Client: The target is a YopX protein domain-containing protein from Prevotellaceae.

Target sequence: MNREILFRAKCFGNWRYGSYVHFDKKPIYNCYNCNYKDFIVTNEEDGEHYYPITDLSSIGQYWWLNDKNGKKIFKGDVLFQEQELLGVVCISKRYGVSILKKKTTWSLINFVLDSDFDAGVLSDIEVRGNIYDNPELMK

Starting minibinder: SKSISKEKIDEFKSKLKPYLKGSKGPEEIINKVVPIAKMAFAGNPNFVKPFVKSMEESELSPAVRMNIALDLKDFLKELRKQ

The predicted pose of the binder on its target:
């Protein structure tokens, strides 16, 4: 099955959700925002909107996993299992999509395959925030 | 012991192939994942470790690895429904 391709990023302090577009060169002649190379693009009722990404570190992909409340899990999200911090969703070369807590990294695939849950639903997991808005959750 | 029909294995392989377009050695990846699916369906709880290790050793993107994992989980769930 084809899965939804969805990204988010902070654009002037606001989270925007949509397609991620990167230009190799600043789009001086054919672009709405000539000073930026990275955008979240949305398709709204009045047409396509290009939102310049102002915090490149905040760019994150939806990983096709939802928490117990149906919330989509993105890179940078802080996950809890019951009342305990599980870690932050990250990418590592070794494990791919991973959970990081205090220098320990685990593959998120372990949770997908070890559970009795339907594919894409982590029903004992809750997104409590993200590392960009809620860095205090990691302490 | 439980076994998976050839028809179901072929369906599973066909779901994996689109993710592997342009990858090095798509048949090699499929040949690693299919035995793991058979192990899991036969009730061996130790299938997760060899799957994760196979993904670690691959040059597959994080997205492709997650797609394969989710499709494996869906496949196993469908088989258990009969």
């Amino acid at each position: 099955m084809n899965r939804e391709i969805l990204f988010r990023a902070k654009c002037f302090g606001n989270w925007r959700y949509g397609s991620y577009v990167h230009f190799d060169k600043k789009p001086i002649y054919n672009c709405y925002n000539c000073n930026y190379k990275d955008f979240i693009v949305t398709n709204e009722e009045d047409g396509e909107h290009y939102y310049p990404i102002t915090d490149l570190s905040s760019i994150g992909q939806y990983w096709w996993l939802n928490d117990k409340n149906g919330k989509k899990i993105f890179k940078g999200d802080v996950l809890f299992q019951e009342q305990e911090l599980l870690g932050v969703v990250c990418i590592s070369k070794r494990y791919g999509v991973s959970i990081l807590k205090k220098k320990t990294t685990w593959s998120l695939i372990n949770f997908v395959l070890d559970s009795d849950f339907d594919a894409g639903v982590l029903s004992d997991i809750e997104v409590r925030g993200n590392i960009y808005d809620n860095p205090e959750l990691m302490k | 012991s439980k076994s998976i029909s050839k028809e179901k294995i072929d369906e599973f392989k066909s779901k994996l192939k689109p993710y592997l377009k342009g990858s090095k050695g798509p048949e090699e990846i499929i040949n690693k994942v299919v035995p793991i699916a058979k192990m899991a369906f036969a009730g061996n709880p130790n299938f997760v470790k060899p799957f994760v290790k196979s993904m670690e050793e691959s040059e597959l993107s994080p997205a492709v690895r997650m797609n394969i994992a989710l499709d494996l989980k869906d496949f196993l769930k469908e088989l258990r429904k009969q």

Consultant: All structures and binding outcomes here are computed predictions, not assay measurements.

Client: How would you describe the impact of V to I at position 48, A to D at 63 and L to K at 70?

Consultant: Strongly negative, the predictions say. Binder L70 rests against target R3, W64 and A119. Lysine gains a hydrogen bond to W64's backbone but loses A119, and its positive charge may be unwelcome beside R3. The other swaps could contribute.

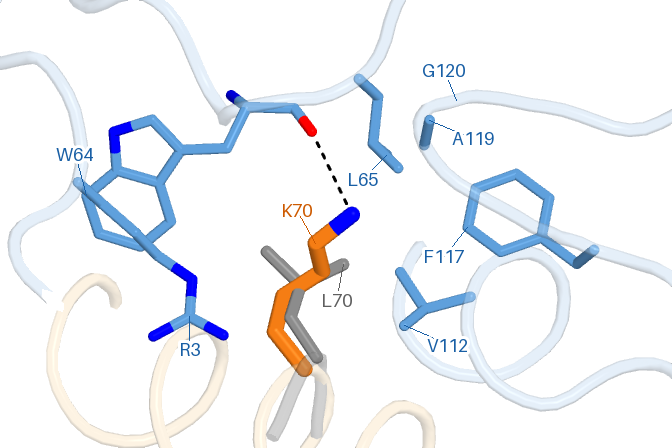
L to K at position 70 near target R3 and W64, with old side chains gray, new ones orange and target residues blue. Here and below, any dashes link polar atoms that lie close in one sampled model; the text follows the consensus of the predictions, so the two can differ.

Client: Is binding preserved with V to L at position 52, A to I at 63, M to E at 66 and K to L at 73?

Consultant: No, predicted binding falls sharply, with no reliable placement. Binder M66 normally nestles among target W64, L65, V97 and I109, probably a poor home for a charge. Leucine also cannot make the side-chain hydrogen bonds of binder K73.

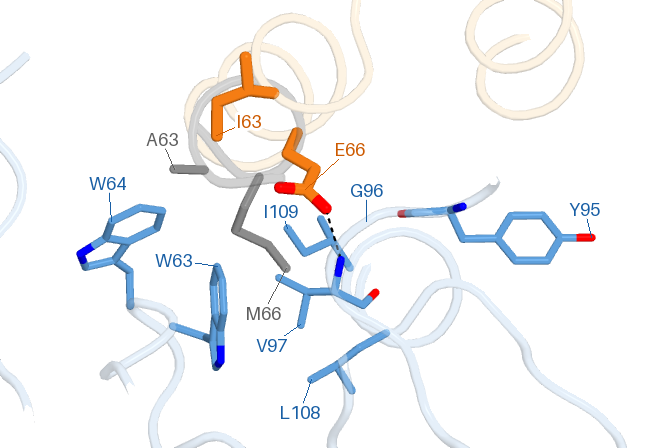
M to E at position 66 and A to I at 63, with target W63, W64, V97 and I109.

Client: Would dropping the candidate with F to Y at position 51 and A to L at 63 mean missing a better binder?

Consultant: No, it should bind about the same. Tyrosine keeps phenylalanine's contacts with target I109 and L113. Leucine reaches beyond target W64 to Q61 and W63, but polar links to target R3 and R94 disappear elsewhere.

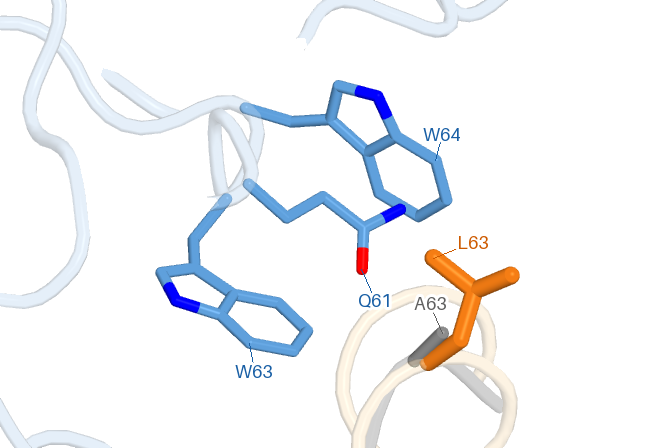
A to L at position 63, with target Q61, W63 and W64.

Client: What is the impact of A to D at position 63, L to K at 70 and K to R at 77?

Consultant: Very negative, most likely. Binder K70 sits close to the like-charged target R3, and binder D74 loses its salt bridge there. Arginine at 77 also gives up lysine's bridge to target D118.

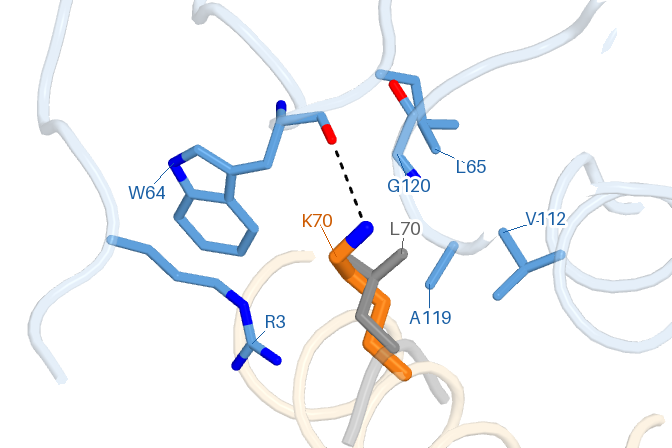
L to K at position 70, with target R3, W64 and A119.

Client: Does binding survive E to D at position 56, L to E at 70, K to I at 73 and D to T at 74?

Consultant: No, it is predicted to drop steeply, and the docking becomes uncertain. The swaps remove binder D74's bridge to target R3 and binder K73's hydrogen bonds to target V112, S115 and F117, while putting a charge beside target W64. Any of these might matter.

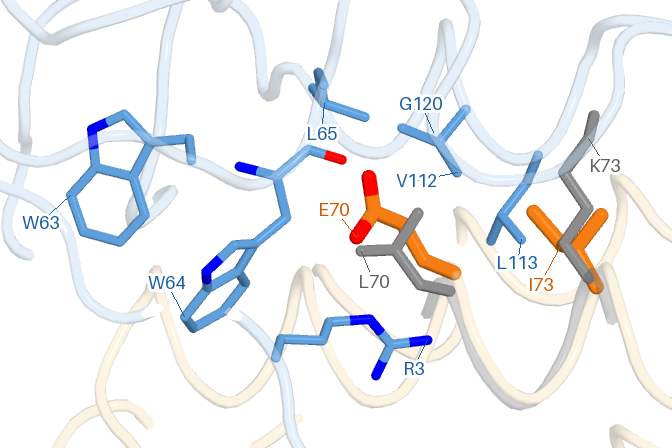
L to E at position 70 and K to I at 73, laid onto the template's pose near target R3, W64 and V112.

Client: I'm tempted to drop V to I at position 52 with A to E at 63. Would I miss a better binder?

Consultant: Yes, keep it; predicted binding improves, and this becomes the template. Binder V52 only grazes the target, whereas the larger isoleucine meets target Y95, S107 and N110. Glutamate extends alanine's contact with target W64 to Q61 and W63. Both plausibly fill spare room.

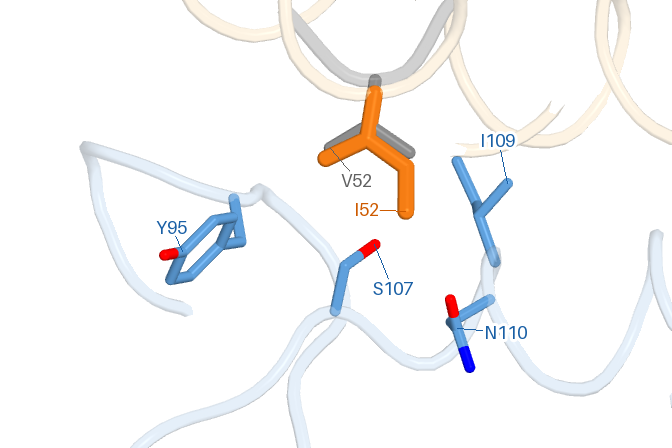
V to I at position 52, with target Y95, S107, I109 and N110.

Client: How would you rate V to I at position 48 with R to Q at 65?

Consultant: The effect is negligible, most likely, so the template stays. Isoleucine touches target N110, L113 and D114 just as valine does. Glutamine forfeits arginine's hydrogen bond to the backbone of target R94, suggesting that bond is dispensable.

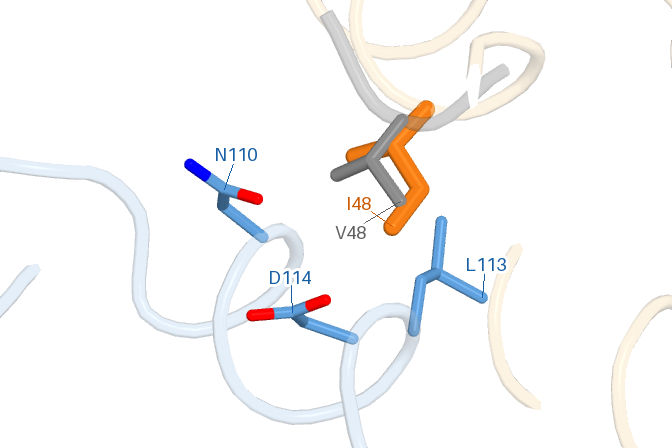
V to I at position 48, with target N110, L113 and D114.

Client: Is binding preserved with R to H at position 65 and A to I at 69?

Consultant: No, it's reduced in the prediction. Histidine bonds to the backbone of target Y95 instead of R94, and position 69 trades target I109 for V112. Binder V48 loses target N110 and L113, so the added bulk may nudge the neighbouring helix away.

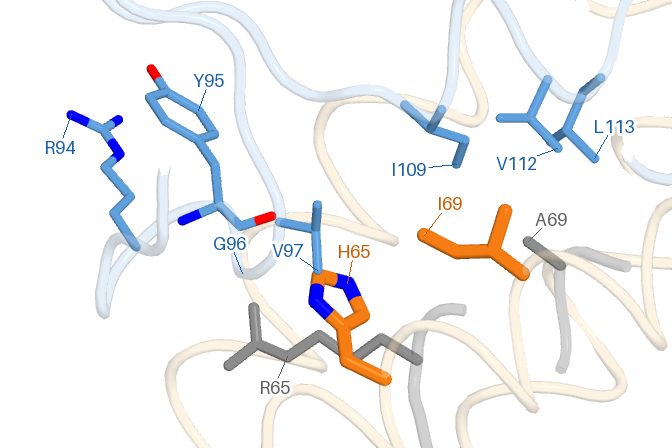
R to H at position 65 and A to I at 69, with target R94, Y95, I109 and V112.

Client: Would I miss anything by dropping P to M at position 62, D to H at 74 and K to R at 77?

Consultant: No, drop it; expected binding declines heavily. Methionine keeps proline's contacts with target W63, I91 and G96, and arginine retains the bridge to target D118 this time. Histidine loses the bridge to target R3, making it the main suspect.

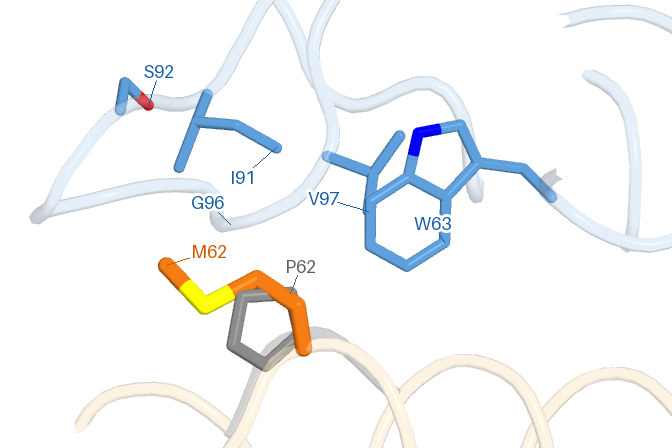
P to M at position 62, with target W63, I91 and G96.

Client: What is the impact of Y to R at position 19, N to D at 44, R to Q at 65 and D to E at 74?

Consultant: Positive, most likely, and this is the new template. Binder E74 keeps the bridge to target R3 and also reaches A119. Binder R19 bonds to target M1's backbone instead of R3, despite the like charge nearby. Binder D44 makes no lasting contact and Q65 hardly any. No swap earns sole credit.

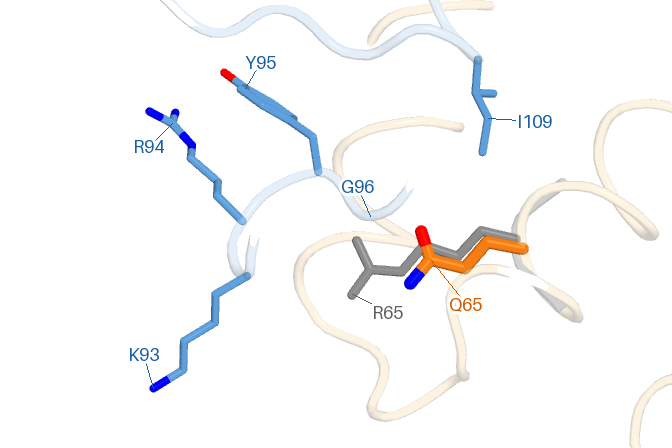
R to Q at position 65, with target R94, Y95, G96 and I109.

Client: Does binding hold with I to M at position 52 and E to R at 63?

Consultant: No, it's greatly reduced in the prediction. Methionine leaves target Y95, S107 and N110, touching I109 and L113. Arginine trades target W63 for I5, and the charge reversal may sit badly on a face that also meets target R3.

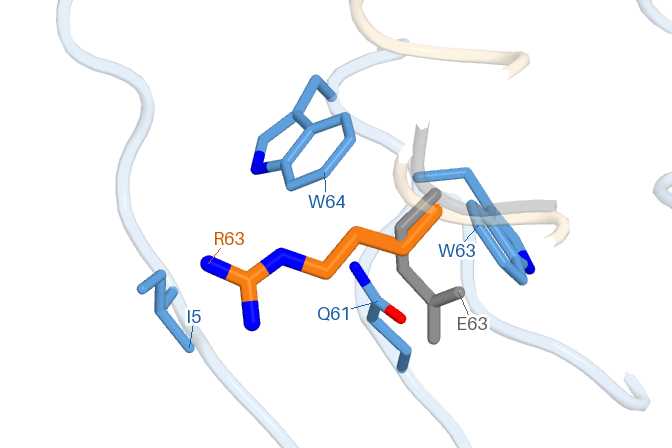
E to R at position 63, with target I5, Q61, W63 and W64.

Client: Would dropping V to T at position 48, N to E at 67, L to I at 70 and K to G at 73 cost me a better binder?

Consultant: No, predicted binding declines. Isoleucine adds target L65 and F117, but threonine loses N110 and D114. Hydrogen bonds vanish from binder 67 to target R3 and from binder 73 to the backbone of target V112 and S115, probably outweighing the extra packing.

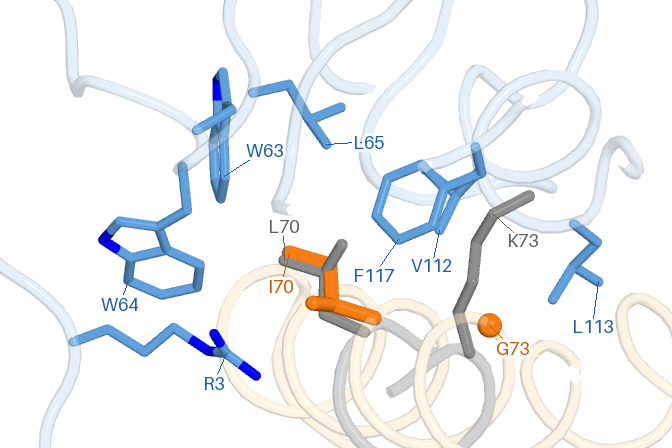
L to I at position 70 and K to G at 73, with target W64, L65, V112 and F117.

Client: How would you describe R to Y at position 19 with F to L at 47?

Consultant: Negative, most likely. Tyrosine bonds to target R3 again in place of M1, and leucine still touches target L113, as phenylalanine does. Some bonds from binder N67 and K73 disappear, but the contacts don't show which swap is responsible.

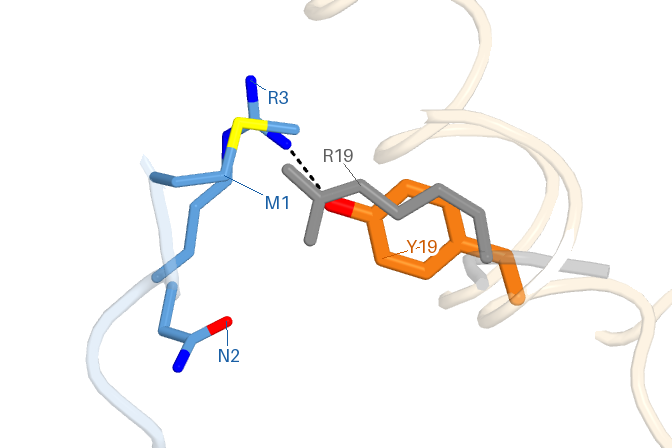
R to Y at position 19, with target M1, N2 and R3.

Client: Is binding preserved with V to I at position 48, I to M at 52 and P to Q at 62?

Consultant: Preserved and improved, as modelled, so this becomes the template. Glutamine hydrogen-bonds to the backbone of target V97, which proline's side chain cannot do. That plausibly helps, since binder I48 and M52 both touch less of the target than their predecessors. Methionine's tolerance here also points to R63 in the earlier decline.

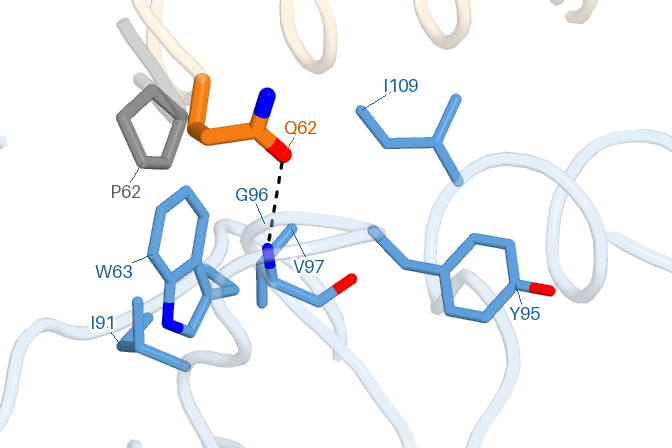
P to Q at position 62, with target W63, G96 and V97.

Client: Would I miss a better binder by dropping I to L at position 48, F to M at 51 and M to H at 66?

Consultant: No, predicted binding falls sharply, with no dependable arrangement. In the template, binder M66 sits among target W63, W64, L108, I109 and V112, where a rigid, polar histidine probably fits poorly. The other swaps alter side chains touching target L113.

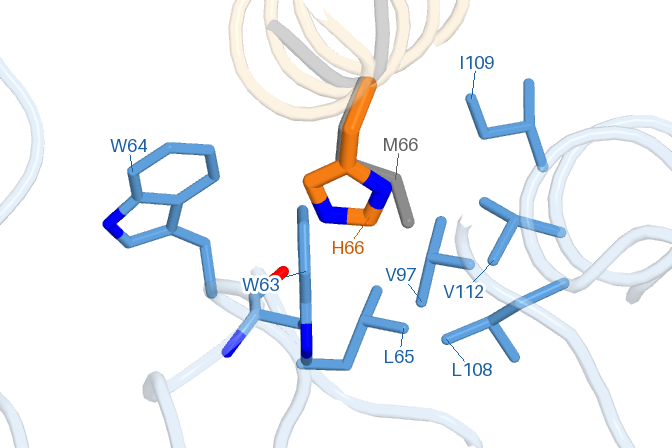
M to H at position 66, laid onto the template's pose near target W63, W64, L108, I109 and V112.

Client: What is the impact of R to E at position 19, Q to M at 65, N to M at 67 and K to S at 77?

Consultant: Strongly negative, most likely. Position 65 remains peripheral, but binder 19 loses target M1, binder 67 its hydrogen bonds to target R3, and binder 77 its bridge to target D118. These losses probably add up.

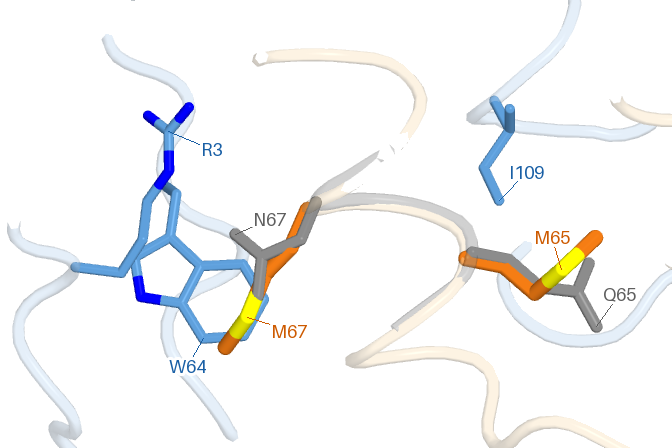
N to M at position 67 and Q to M at 65, with target R3, W64 and I109.

Client: Which design is best overall?

Consultant: The template that introduces Q62. It has a confidently modelled interface and far better predicted binding than the start, carrying R19, D44, I48, M52, Q62, E63, Q65 and E74.

Its sequence: SKSISKEKIDEFKSKLKPRLKGSKGPEEIINKVVPIAKMAFAGDPNFIKPFMKSMEESELSQEVQMNIALDLKEFLKELRKQ

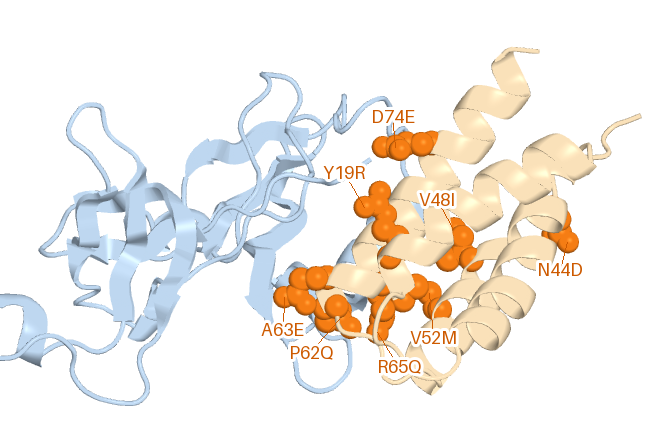
The final complex, target pale blue and binder pale orange, with side chains that differ from the start as orange spheres.

Client: What does this target want from a binder?

Consultant: The predictions favor a nonpolar centre with polar anchors around it. Binder M66 and L70 cover the patch around target W64, while binder F47, I48, F51 and M52 pack along target I109 to D114.

Target R3 is best served by binder N67 and acids at 71 and 74. Binder K73 and Q62 bond to exposed target backbone, K77 pairs with target D118, and R19 reaches target M1. Glutamate suits binder 63, while 65 tolerates glutamine with little contact.

The predictions argue against polar or charged residues at binder 66 and 70, arginine at 63, replacing K73 and losing the acid at 74. Because every candidate combines swaps, these preferences remain inferences.